A protein surface that mixes hydrocarbon side chains with exposed backbone poses a twofold problem: a binder must cover the nonpolar groups without stranding the polar ones. The site studied here, on an LHH domain-containing protein from Bacillota, was of this kind, assembled from loops and parts of strands and a helix. The binder was a nanobody, numbered sequentially along its chain rather than by an antibody scheme. All structures and effects described were computed, and none was measured.

Target sequence, possibly one domain of the protein: MPSKGNGGSGVKGAGKDVNTGSNSSKLVGREVNLDWLGDNYKAVELEGSVKVGGKEIDVSRRVYQRTDIQWDYKSMHSKAKGLSNRELAAKGRPPFVADKNGVETQIELHHLLQKEPGDMVEIFATTHDEYKKILHGLIKDGDSFRNSDTLDKQYNNLRKKYWKWRFNNLD

Starting nanobody: QVQLVESGGGLVQAGGSLRLSCAASGINFLITTMAWYRQDPGKQRALVARITLSGSTEYDDSVKGRFTISRDNAKNTVHLQMNSLKPEDTAVYYCNAELIISGREYWGQGTQVTVSS

At the start, CDR1 lay against the target's W36, CDR2 touched its L113, and CDR3 stretched from its W36 and Y41 to G137 and L138. Each step altered the best nanobody so far, called the template, and was compared with it.

## Step 1: I31L

Predicted affinity rose with I31L in CDR1. Isoleucine had touched target W36 and L112; leucine kept both and reached target Y64, which binder I101 released. Moving the branch one carbon outward probably fitted this nonpolar cluster better. The variant became the template.

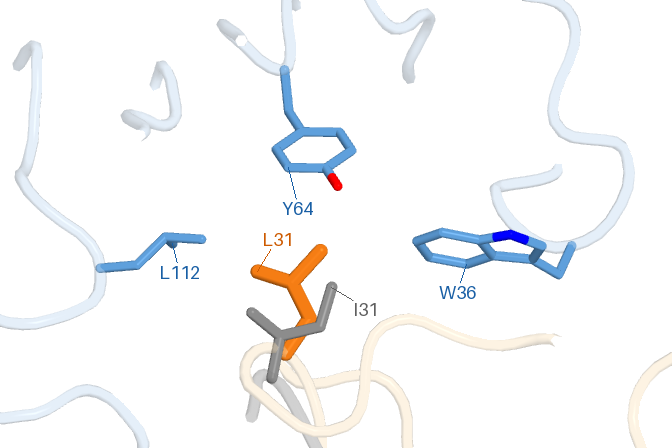
I31L beside target W36, Y64 and L112, with the old side chain gray, the new one orange and target residues blue. Here and below, any dashes link polar atoms that lie close in one sampled model; the text follows the consensus of the predictions, so the two can differ.

## Step 2: L31I and L53F

Together, L31I and L53F scored below the template and were discarded. Position 31 lost target Y64, while position 53 in CDR2 exchanged target I139 for L113. Undoing step 1 could explain the decline, so the effect of phenylalanine remained unresolved.

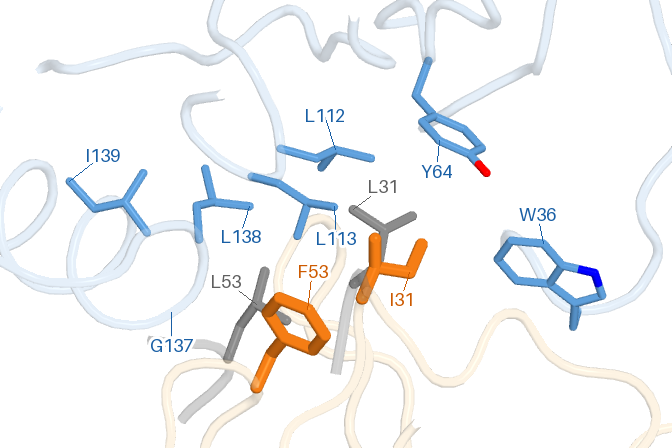
L31I and L53F among target W36, Y64, L112, L113 and I139.

## Step 3: L99P

L99P in CDR3 was expected to reduce affinity and was rejected. Proline still touched target W36, but binder V2, L30 and L53 lost contacts while I101 gained some. Proline restricts the backbone and lacks an amide hydrogen, so it may have reshaped the loop.

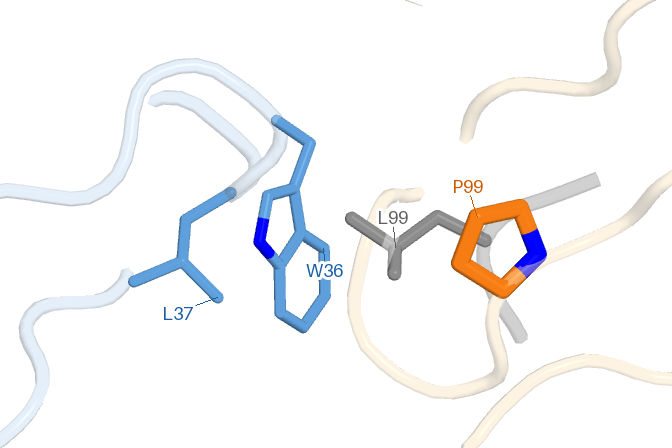
L99P with target W36 and L37.

## Step 4: S56F

S56F left predicted affinity essentially unchanged. The CDR2 serine had no stable partner, whereas phenylalanine rested against target H136. This apparently peripheral contact brought no evident benefit, and serine stayed.

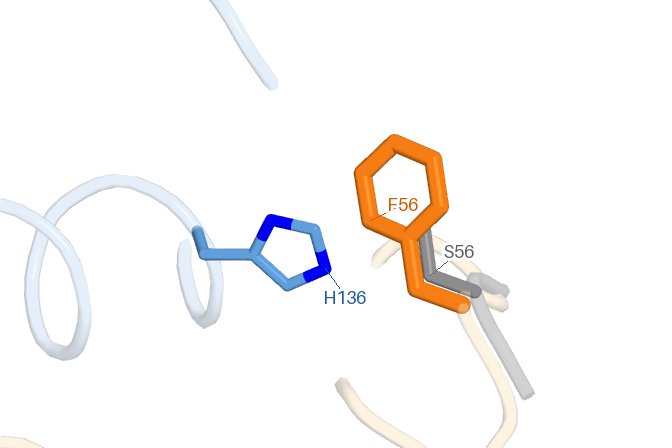
S56F next to target H136.

## Step 5: G26Q and L30E

The predicted effect of G26Q with L30E was neutral, and neither was kept. Position 26 only grazed target W36 before and after. Glutamate gave up leucine's contact with target L113, but binder L53 moved there from target I139, perhaps compensating.

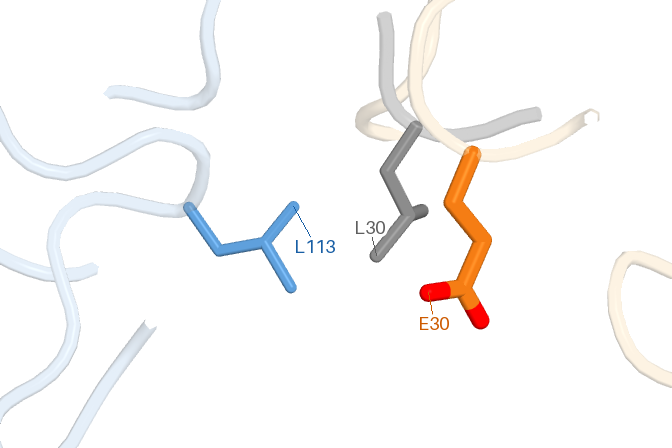
L30E near target L113.

## Step 6: N28I

Predicted affinity fell sharply with N28I, which was dropped. Asparagine had lain against target W36 and hydrogen-bonded to target Y64, a bond that isoleucine's side chain cannot make. This template may have depended on it, although the variant could not be placed reliably enough to tell.

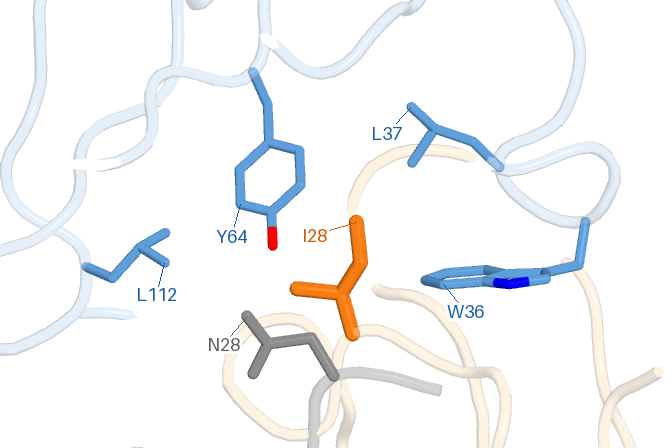
N28I with target W36, L37, Y64 and L112.

## Step 7: I100W

I100W in CDR3 was expected to enhance affinity. Tryptophan kept isoleucine's contacts with target G137 and L138 and traded target I134 for L112; binder E98, R104 and Y106 also gained interactions. The broad indole plausibly spanned the nonpolar surface between target loops better than a short aliphatic group. W100 entered the template.

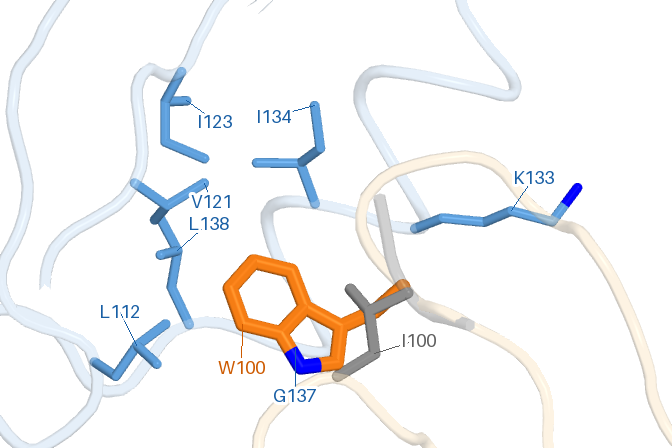
I100W among target L112, I134, G137 and L138.

## Step 8: L99I

L99I scored level with the template, so leucine remained. Isoleucine kept target W36 but lost L37, which binder I101 picked up. Either aliphatic isomer seemed able to serve here.

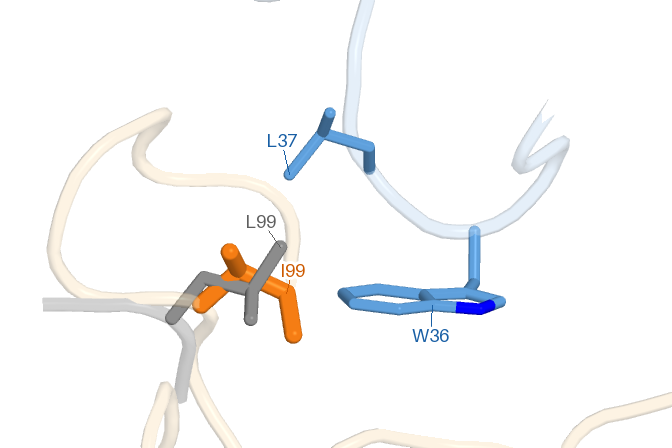
L99I beside target W36 and L37.

## Step 9: N28D and I101F

Predicted affinity increased when N28D and I101F were combined. Aspartate stayed against target W36 without asparagine's hydrogen bond to Y64. Binder I101 had touched only target Y41; phenylalanine added L37, Y64, L112 and V121, and its backbone hydrogen-bonded to target Y131. The nanobody shifted, bringing its T52 onto target I134 and its L53 onto target L113 and L138.

An aromatic ring filling this hydrophobic pocket was a plausible cause, but neither substitution was tested alone. Both were carried forward.

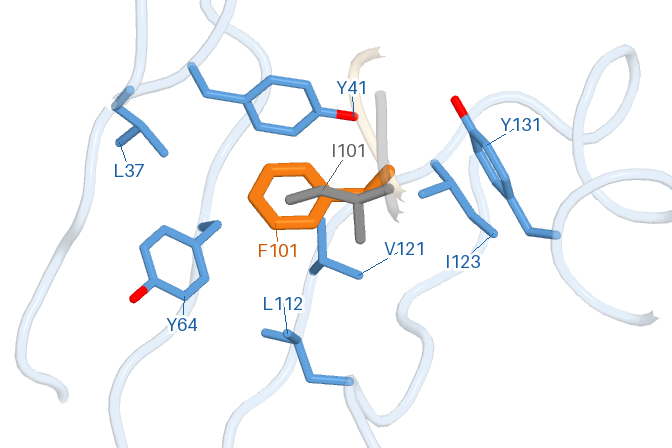
I101F among target L37, Y41, Y64, L112, V121 and Y131.

## Step 10: R104K

R104K made no appreciable difference to predicted affinity and was not adopted. Both cationic side chains lay against target G38, suggesting that this CDR3 position did not need arginine's guanidinium group.

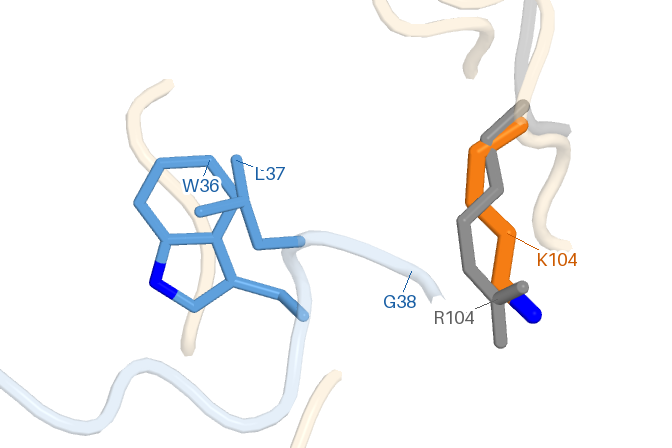
R104K near target W36, L37 and G38.

## Step 11: D28I

Predicted affinity held steady with D28I, and aspartate was retained. Both residues touched target W36, while contacts of binder L31, L53 and S54 rearranged. Isoleucine had been very costly here in step 6, but this time there was no hydrogen bond to lose, and W100 and F101 may have secured the interface. The tolerance also pointed toward F101 as the source of the gain in step 9.

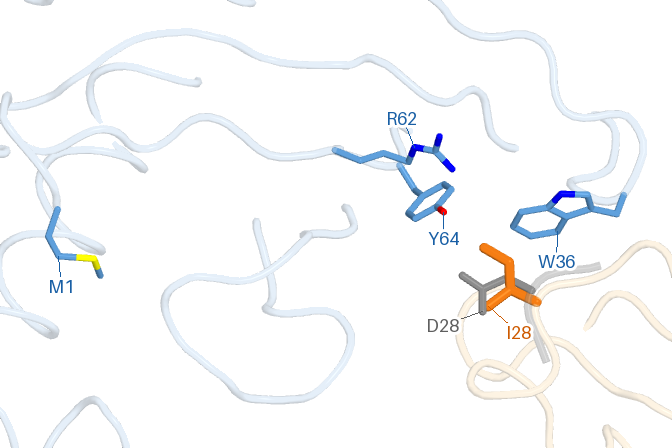
D28I with target W36, R62 and Y64.

## Step 12: I27S

The predicted effect of I27S was negative, and the template stood. Serine still reached target W36, but a small hydroxyl-bearing side chain probably covered the indole less well than isoleucine. Binder L53 also left target L113 and L138.

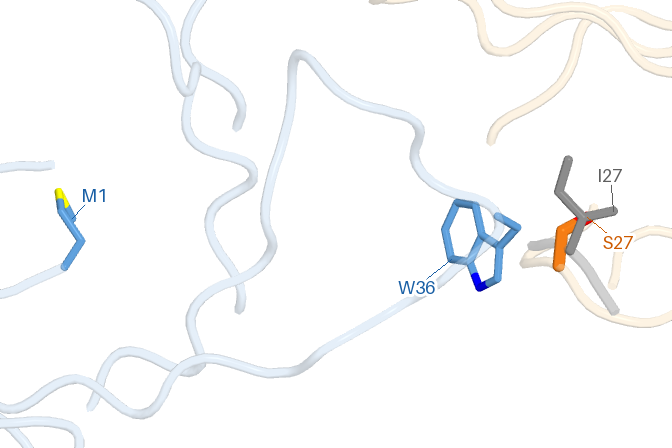
I27S near target M1 and W36.

## Step 13: G26F and S102I

G26F with S102I decreased predicted affinity, and both were set aside. Phenylalanine only brushed target M1 and W36, while isoleucine added target L37 to serine's contact with Y41. Meanwhile, binder I27 and L31 lost target W36. Added bulk may have dislodged CDR1, though either substitution could have been responsible.

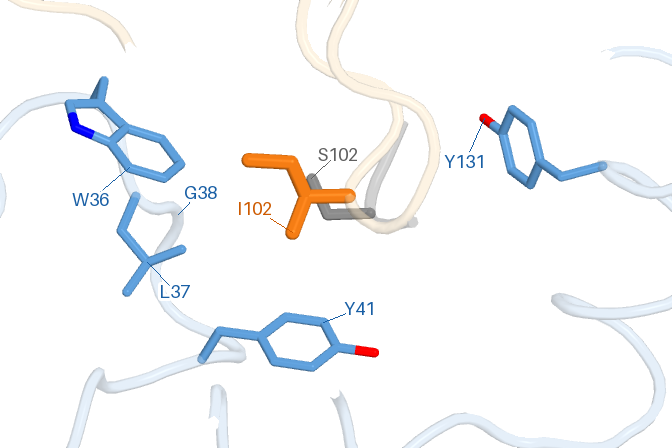
S102I among target W36, L37, Y41 and Y131.

## Step 14: W100I and F101I

Combining W100I and F101I scored far below the template, which was kept. Position 100 left target L112, Y131, I134 and L135 for G137 and L138. Position 101 retained only target Y41 and lost its backbone hydrogen bond to Y131. The nanobody shifted, and new CDR1 hydrogen bonds did not compensate. The aromatic pair thus appeared to anchor the interface, although this step could not separate their contributions.

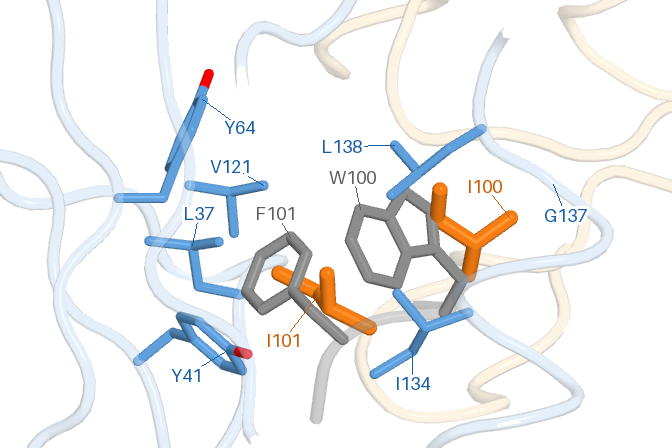
W100I and F101I with target Y41, Y64, V121, I134, G137 and L138.

## Step 15: G26Y and S54Y

G26Y and S54Y together were expected to reduce affinity and were not retained. Y26, like glycine, scarcely met target W36. Y54 kept target L138 but lost serine's hydrogen bond to the target H136 backbone, and binder T52 and L53 lost contacts too. Crowding of CDR2 was plausible, but a cost from Y26 could not be excluded.

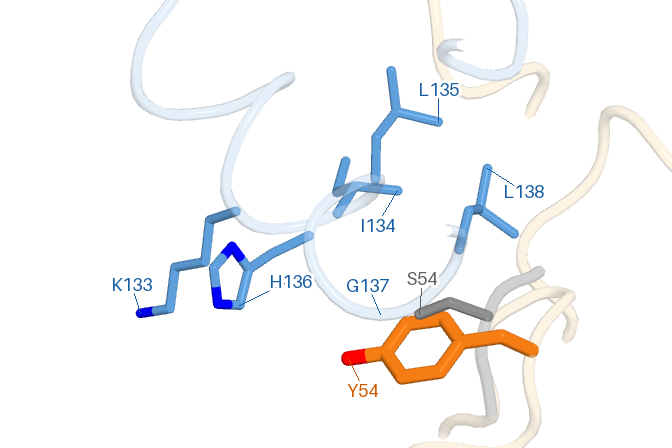
S54Y beside target H136, G137 and L138.

## Step 16: I27F

With I27F, predicted affinity neither rose nor fell noticeably, so isoleucine stayed. Both side chains lay on target W36. Taken with the serine result, this suggested a need for nonpolar bulk rather than a particular shape.

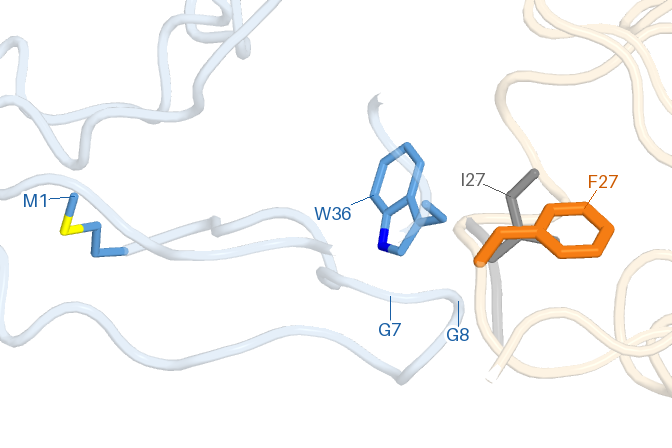
I27F near target M1 and W36.

## Step 17: L99K

L99K had a strongly negative predicted effect and was discarded. Leucine had covered target W36 and L37, whereas the lysine variant yielded no dependable binding geometry. Placing a charge against these nonpolar side chains would probably have carried a heavy desolvation cost.

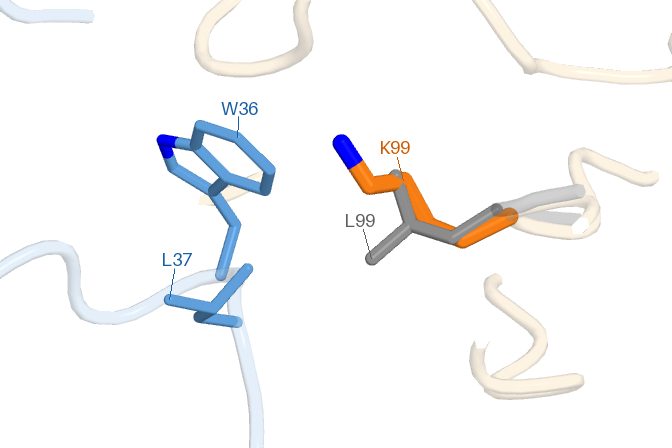
L99K, overlaid on the template's pose, with target W36 and L37.

## Step 18: S54K

Predicted affinity decreased steeply with S54K, which was rejected. Lysine kept target L138 and gained G137, but the hydrogen bond moved from the target backbone at H136 to G137, and binder L53 lost target L113. Since polar bonding survived, the contacts explained the size of the loss poorly. As with tyrosine, a large side chain may have suited this loop less well than serine.

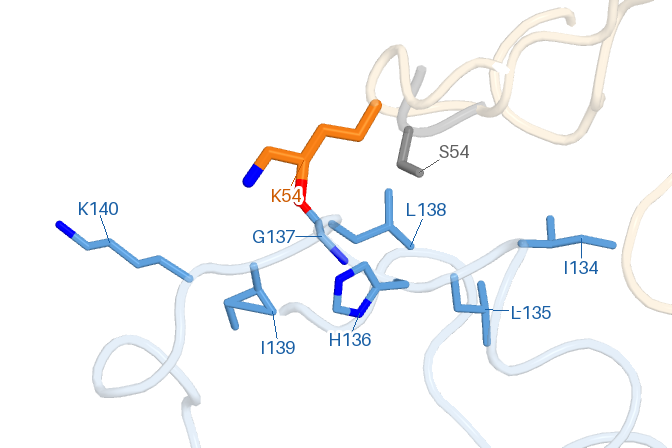
S54K with target H136, G137, L138 and K140.

## The resulting interface

The best design came from step 9 and carried N28D, I31L, I100W and I101F. It scored far above the starting nanobody, and its interface was predicted with confidence.

Final nanobody: QVQLVESGGGLVQAGGSLRLSCAASGIDFLLTTMAWYRQDPGKQRALVARITLSGSTEYDDSVKGRFTISRDNAKNTVHLQMNSLKPEDTAVYYCNAELWFSGREYWGQGTQVTVSS

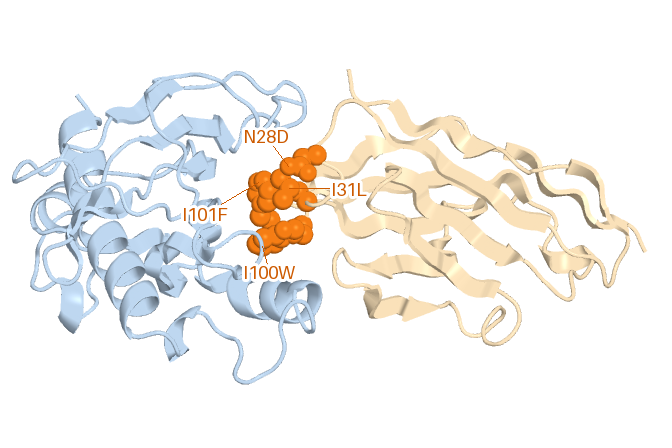
The final complex, with the target pale blue, the binder pale orange and side chains that differ from the start as orange spheres.

The predictions favored a hydrophobic interface centred on adjacent aromatic residues in CDR3. Binder W100 covered target L112, Y131, I134 and L135, while F101 occupied the pocket formed by target L37, Y41, Y64, L112 and V121. Around target W36, they favored leucine at binder position 31, isoleucine or phenylalanine at 27, and leucine or isoleucine at 99. In CDR2, they favored keeping the small S54, hydrogen-bonded to the target H136 backbone.

Binder positions 56 and 104 tolerated the changes tried, as did 28 in the final template. The predictions argued against shrinking the aromatic pair, placing lysine or proline at 99, serine at 27 or lysine at 54. Aromatic residues at 26 appeared only in unfavorable combinations, and added hydrophobic bulk at the periphery brought no predicted gain.